Substitutions in a minibinder against 14 kDa phosphohistidine phosphatase

The target, 14 kDa phosphohistidine phosphatase, has this sequence: MADLLHKVTDVEIDPDGKFKYILVRVKVKNGTDHKDIVRGTKSAEYHNHIFEKVNPAMEALGLECSCLGGGKIEHNSKEKKLRVFGESTGYGKADHAVTVEKLKLVFKDYEITWSDDKK

The starting binder, 80 residues long, has this one: SMAKVRRINREFEEIFGKVKELEKMARSEPRKVKKELEIYQKKALEIAKAMKGVYKRTSSKLLVLLDYIQDRLDEVDALL

Here is the predicted structure of the unmutated complex.
């Protein structure tokens, strides 16, 4: 049961562009094990659209999830830069520091920054 | 109650329609559009508070509306 979380990819974001992202907590139904995952894509017009895609995929694995907040990511793969900022008005602001730590594990040799003020 | 749900849905559709009309004026009157978008954003947030997460379906519609309004605000801010 706890090893179901290892099947969930920690980070899935588009290779380039400025797009919405959400930070999602994924939990084992009959336990306390969990992890937080990053999901972002420019094909999603709304933060809720991202969650509507993630939630059924997690339920199919027997997992539960909840959105911890959202924001935006700007990804420039040529310059190896990622910028995490903004918020979801409805879901709230994600803890961008958590998101950046997860991005660093996947995107080596990147300049990865975040802004709390988003303006 | 059914009356409350109908009233909330009507308010939701009204806000969505007004924001669509404001979007059409953003290039010609960006400062005015920004002020009105902020008013509708406050109204949408008040609806969200009033719902207190009672209905899952309404919550999804409201999350969409809040993003839609914020996106229009971001677009008009880029003009200013």
């Amino acid at each position: 049961m706890a090893d179901l979380l290892h099947k969930v990819t920690d980070v899935e974001i588009d290779p380039d562009g400025k797009f919405k992202y959400i930070l999602v907590r994924v939990k084992v139904k009959n336990g306390t094990d969990h992890k937080d995952i990053v999901r972002g894509t420019k094909s999603a017009e709304y933060h809720n659209h991202i969650f509507e895609k993630v939630n059924p995929a997690m339920e199919a694995l027997g997992l539960e999830c909840s959105c911890l907040g959202g924001g935006k990511i700007e990804h420039n793969s040529k310059e190896k830069k990622l910028r995490v900022f903004g918020e979801s008005t409805g879901y709230g602001k994600a803890d961008h520091a958590v998101t950046v730590e997860k991005l660093k594990l996947v995107f080596k040799d990147y300049e990865i920054t975040w802004s709390d003020d988003k303006k | 109650s059914m009356a409350k749900v109908r009233r909330i849905n009507r308010e939701f559709e009204e806000i969505f329609g007004k924001v669509k009309e404001l979007e059409k004026m953003a290039r010609s009157e960006p400062r005015k559009v920004k002020k009105e978008l902020e008013i509708y954003q406050k109204k949408a947030l008040e609806i969200a508070k009033a719902m207190k997460g009672v209905y899952k379906r309404t919550s999804s519609k409201l999350l969409v509306l809040l993003d839609y309004i914020q996106d229009r605000l971001d677009e008009v801010d880029a003009l200013l």

The site on the target is built largely from loop residues, including Tyr46 and the stretch from Glu87 to Tyr91, together with helical His47 and Asn48. The target's Lys20 and Lys72, both on strands, add positive charge. The binder meets this surface mainly through helix 3, with support from helix 2.

All structures and outcomes described here are computed, with each modelled complex judged at its interface rather than measured. Each design is made from and compared with the reference, the best design so far, which is initially the starting binder.

1. Changing Val64 to Trp in helix 3 is predicted to weaken binding greatly. Both side chains rest against the target's Tyr46, but the binder's Leu63 loses the target's Tyr91, while binder Asp67 gains contact with target Lys20. The bulky indole may shift how the helix sits.

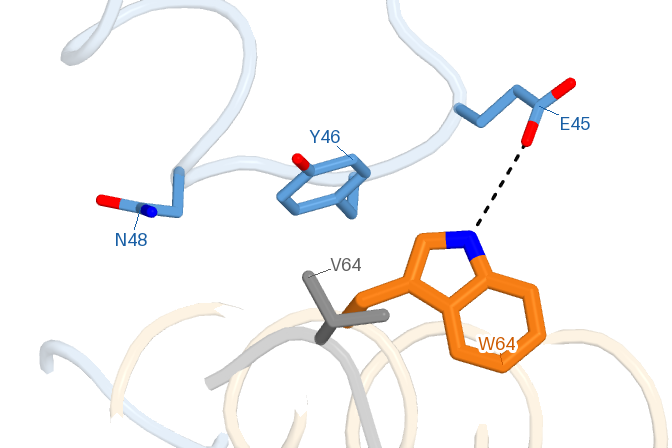
Val64 to Trp, with the old side chain in gray, the new one in orange, and target Glu45, Tyr46 and Asn48 in blue. The close-ups each come from a single predicted structure, whose polar contacts are dashed; the description keeps to bonds found in a majority of the models.

2. Leu66 to Ser, also in helix 3, scores far below the reference. Leucine lies against the target's Thr89, whereas the serine design cannot be placed reliably. A small polar side chain probably fails to replace leucine's nonpolar packing.

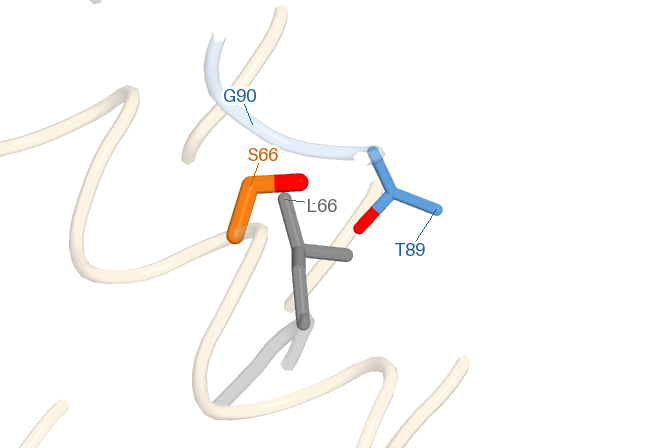
Leu66 to Ser beside target Thr89 and Gly90.

3. With Leu63 to Met in helix 3, predicted affinity falls. Methionine meets the same target residues as leucine, Asn48, Gly90 and Tyr91, so the contacts alone do not explain the loss. Its more flexible chain may cost more to hold in place.

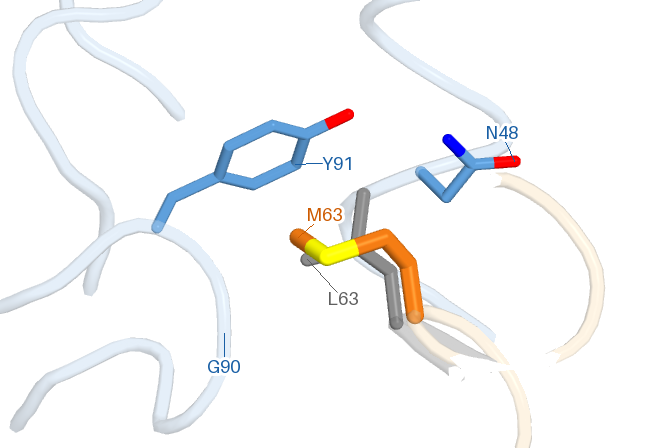
Leu63 to Met among target Asn48, Gly90 and Tyr91.

4. Farther along helix 3, Asp74 to Asn is predicted to be neutral. A salt bridge with the target's Lys72 gives way to glancing contact with that lysine and target Lys119. The bridge seems to contribute little, as is common when water competes for both charges. The reference stays the same.

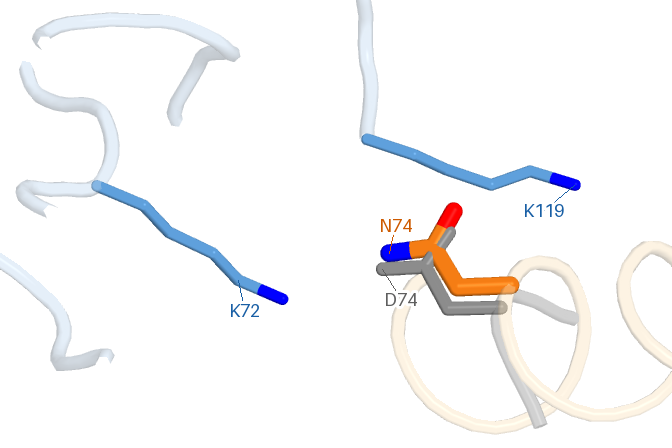
Asp74 to Asn near target Lys72 and Lys119.

5. The design carrying Leu63 to Asn is predicted to bind worse. Asparagine keeps the target's Gly90 and Tyr91 but loses its Asn48, which the binder's Val64 now touches. The amide resembles leucine in outline but probably packs less well.

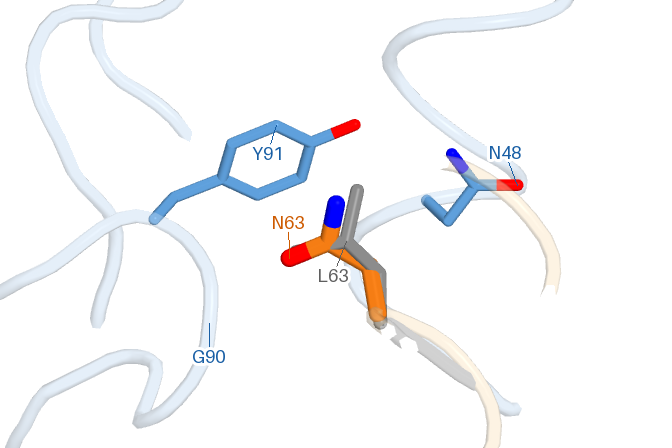
Leu63 to Asn with target Asn48, Gly90 and Tyr91.

6. Tyr68 to Asp in helix 3 scores about level with the reference and is not kept. Either residue only grazes the target's Tyr46, which may be why such different chemistry is tolerated.

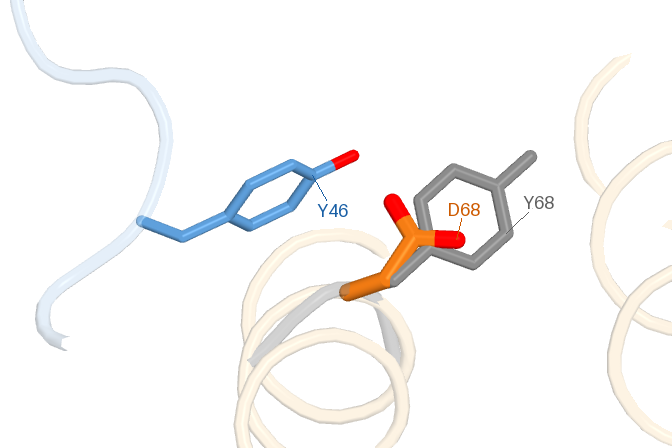
Tyr68 to Asp beside target Tyr46.

7. Leu66 to Lys is predicted to be strongly deleterious. Leucine's contact with the target's Thr89 is exchanged for a model with no dependable binding mode. Taken with the serine result, this suggests that the position needs nonpolar character and that length alone is insufficient.

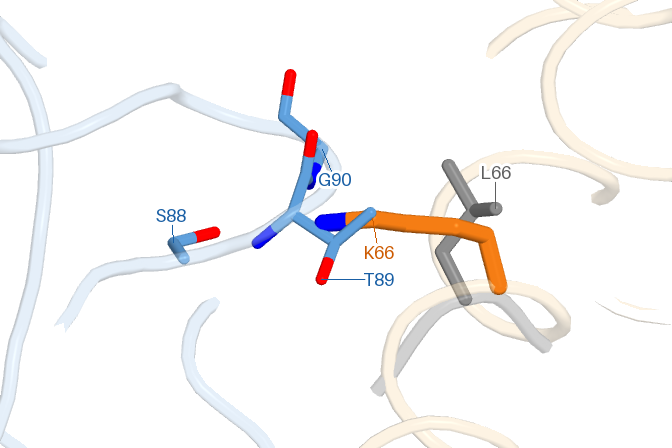
Leu66 to Lys, overlaid on the reference pose, with target Ser88, Thr89 and Gly90.

8. Predicted affinity falls sharply with Asp71 to Leu in helix 3. The aspartate forms a salt bridge with the target's Lys20, which leucine cannot do, and the binder's placement becomes uncertain. This charge pair appears to matter much more than the one at position 74.

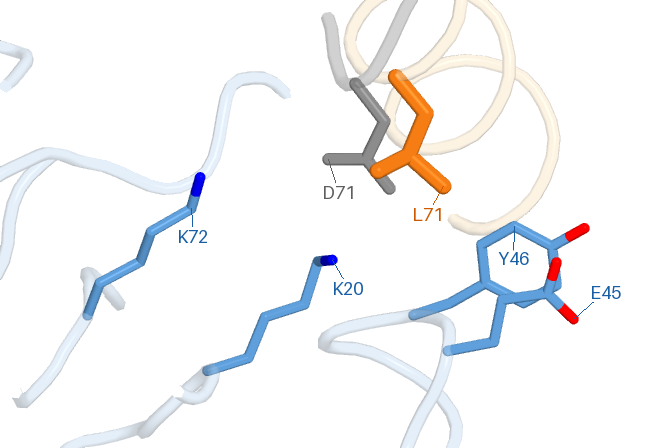
Asp71 to Leu near target Lys20, Glu45, Tyr46 and Lys72.

9. Leu63 to Asp scores far below the reference. Aspartate retains the target's Asn48 but loses its Gly90 and Tyr91. The similarly shaped asparagine does less harm, which points to an added cost of stripping water from a charged group here.

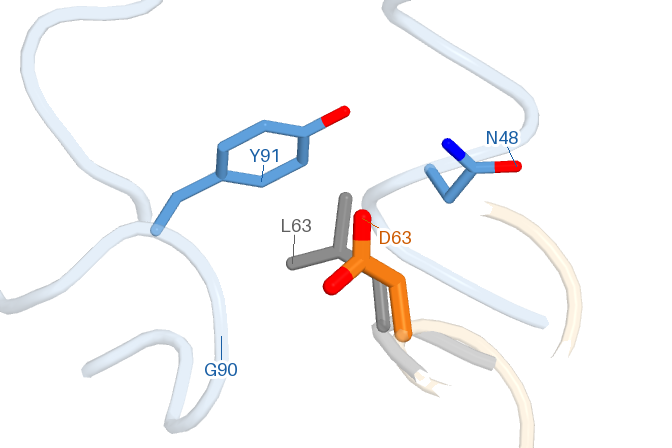
Leu63 to Asp among target Asn48, Gly90 and Tyr91.

10. Asp74 to Leu is predicted to strengthen binding, and this design becomes the reference. Leucine gives up the salt bridge to the target's Lys72 and leans on its Lys118, plausibly using that lysine's hydrocarbon stem. The binder's Gln70 also gains hydrogen bonds to the target backbone at Glu87 and Thr89, so part of the benefit may be indirect.

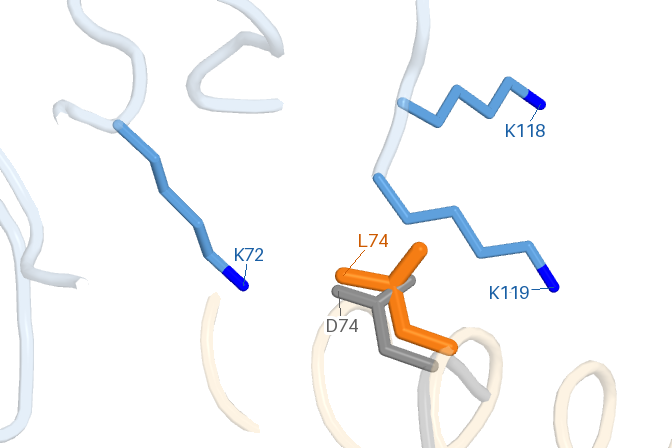
Asp74 to Leu with target Lys72, Lys118 and Lys119.

11. With Leu63 to Val, the binder is predicted to bind much worse. Valine still reaches the target's Asn48, Gly90 and Tyr91, and binder Val64 also picks up Asn48. However, binder Gln70 loses its hydrogen bonds to target Glu87 and Thr89. The shorter, beta-branched side chain may reseat the helix, suggesting that shape matters here as well as hydrophobicity.

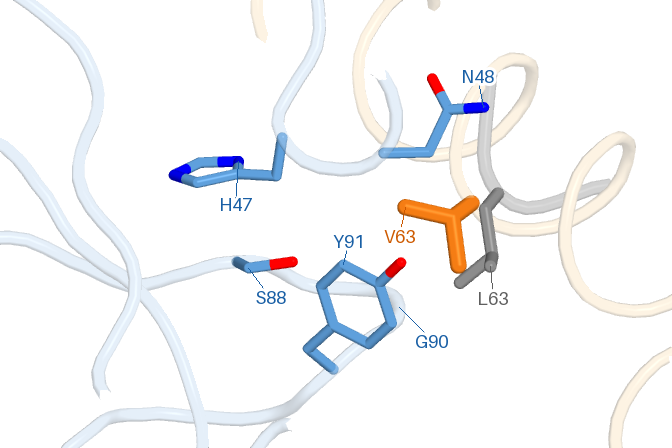
Leu63 to Val amid target His47, Asn48, Ser88, Gly90 and Tyr91.

12. Asp67 to Glu in helix 3 is predicted to weaken binding greatly. In the reference, aspartate forms a salt bridge with the target's Lys20, sits against its Tyr46 and His47, and hydrogen bonds to that histidine's backbone and side chain. Glutamate keeps all of this, but binder Leu45 loses target Thr89. Binder Gln70 gains packing against that threonine while losing its bond to target Glu87. The extra methylene may push the neighboring contacts out of alignment.

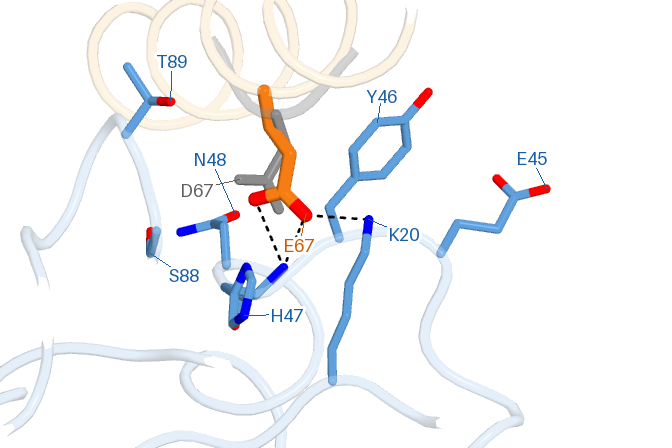
Asp67 to Glu with target residues including Lys20, Tyr46, His47 and Thr89.

13. Predicted affinity rises with Gln70 to Asp in helix 3, which joins Leu74 in the reference. Aspartate keeps the hydrogen bonds to the backbone and side chain of the target's Thr89 and gives up the one to its Glu87. Binder Gln41 now bonds to Thr89 too, while binder Leu66 loses contact with it. A short, charged acceptor may suit the threonine's amide and hydroxyl better than a flexible glutamine does.

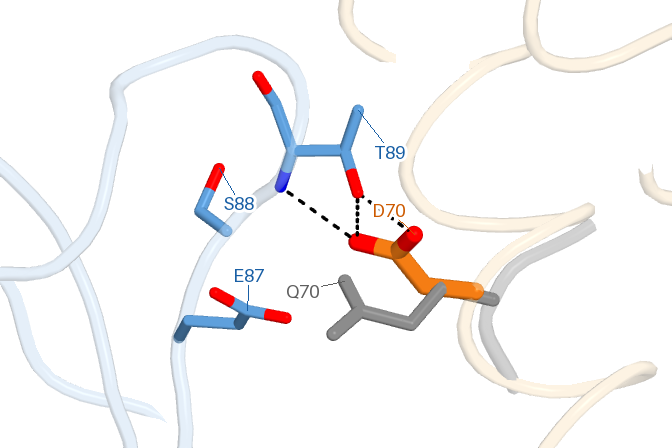
Gln70 to Asp beside target Glu87, Ser88 and Thr89.

14. Leu66 to Arg scores far below the reference. Leucine now rests on the target's Gly90, and the arginine design yields no trustworthy arrangement of the complex. As with serine and lysine, a polar group seems a poor replacement against this loop.

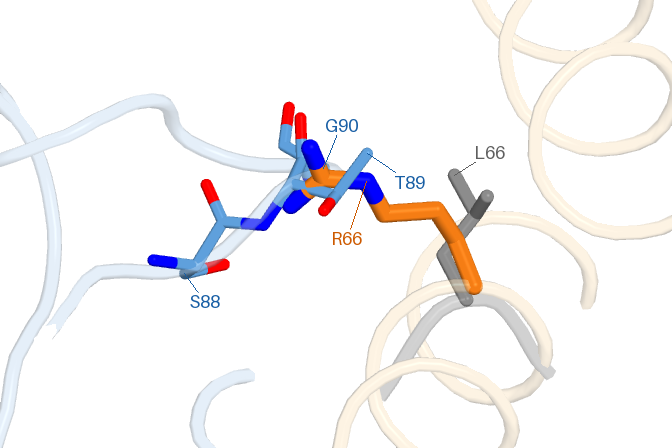
Leu66 to Arg, overlaid on the reference pose, with target Ser88, Thr89 and Gly90.

15. Changing Asp67 to Met is predicted to be highly deleterious. Methionine cannot reproduce the salt bridge to the target's Lys20 or the carboxylate's hydrogen bonds to its His47. Their loss is the likely cause, although the model is too uncertain to show new contacts.

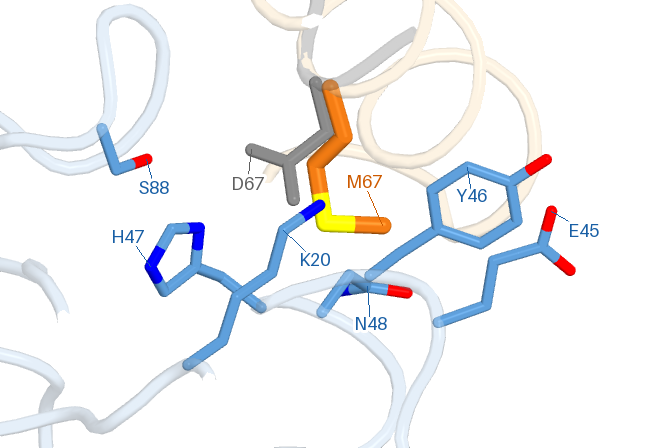
Asp67 to Met, overlaid on the reference pose, with target residues including Lys20, Tyr46 and His47.

16. In helix 2, Ala48 to Leu is predicted to be beneficial and is carried into the reference. Alanine has no consistent contact with the target, whereas leucine reaches its Gly90. Glycine leaves the backbone accessible, and the larger nonpolar side chain probably helps cover it.

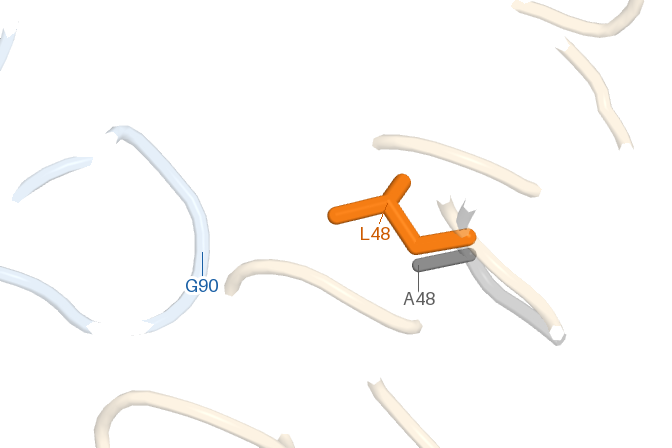
Ala48 to Leu next to target Gly90.

17. Asp67 to Glu, now tried with Asp70 and Leu48 present, again scores far below the reference. Glutamate preserves the contacts with the target's Lys20, Tyr46 and His47 and adds a hydrogen bond to its Ser88. Binder Ser60 gains a bond to target Asn48, while binder Tyr68 loses the packing it has by now acquired against target Tyr46. Added hydrogen bonds apparently do not make up for an overlong side chain.

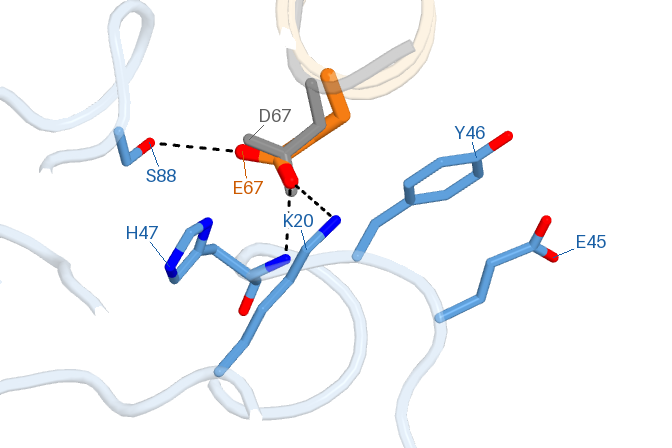
Asp67 to Glu near target Lys20, Glu45, Tyr46, His47 and Ser88.

18. Val64 to Ile leaves predicted affinity about unchanged and is not kept. Isoleucine maintains contact with the target's Tyr46 and also reaches its Asn48. The position seems to accept a little more bulk, though not as much as tryptophan brings.

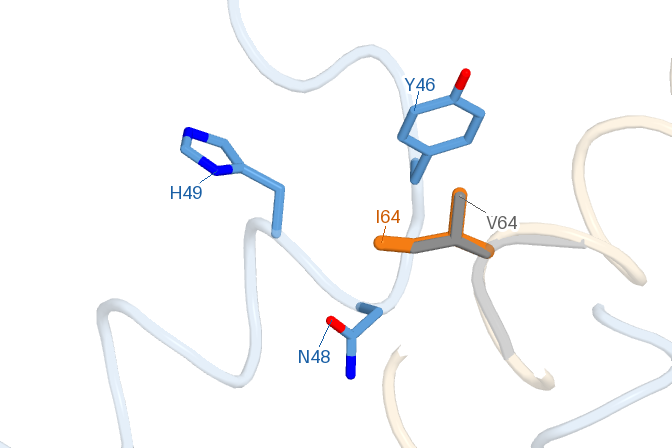
Val64 to Ile beside target Tyr46, Asn48 and His49.

The best design overall combines Ala48 to Leu, Gln70 to Asp and Asp74 to Leu. It is predicted to bind far better than the starting binder, and its interface is modelled with confidence.

Its sequence is: SMAKVRRINREFEEIFGKVKELEKMARSEPRKVKKELEIYQKKALEILKAMKGVYKRTSSKLLVLLDYIDDRLLEVDALL

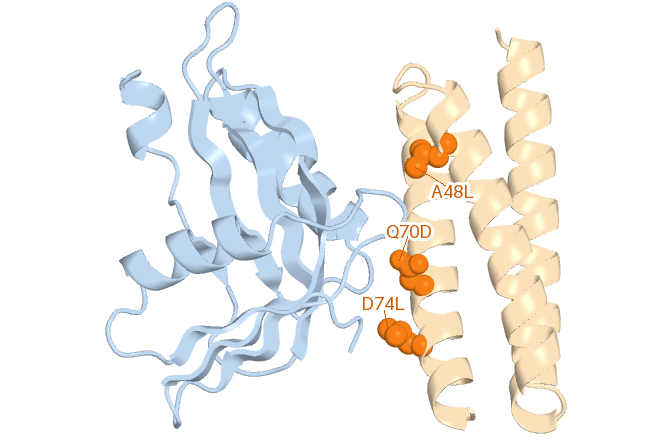
The whole final complex, with the target in pale blue, the binder in pale orange, and the side chains that differ from the start as orange spheres.

Against this target, the predictions favor a group of short acidic side chains on helix 3. Binder Asp67 engages the target's Lys20, Tyr46 and His47, and binder Asp71 pairs with the same lysine. Binder Asp70 hydrogen bonds to target Thr89, supported by Gln41 from helix 2.

Around these, the predictions favor aliphatic packing. Leucines at binder positions 45, 48, 63 and 66 cover the target loop from Thr89 to Tyr91, and another at 74 meets target Lys118. Either valine or isoleucine at 64 suits target Tyr46. Position 68 appears more permissive, although it is varied only in the starting binder.

The predictions disfavor lengthening Asp67, replacing the acids at 67 or 71 with nonpolar residues, putting polar or charged side chains at 66, and placing tryptophan at 64. At 63, every alternative tried scores below leucine, including those that touch the same target residues.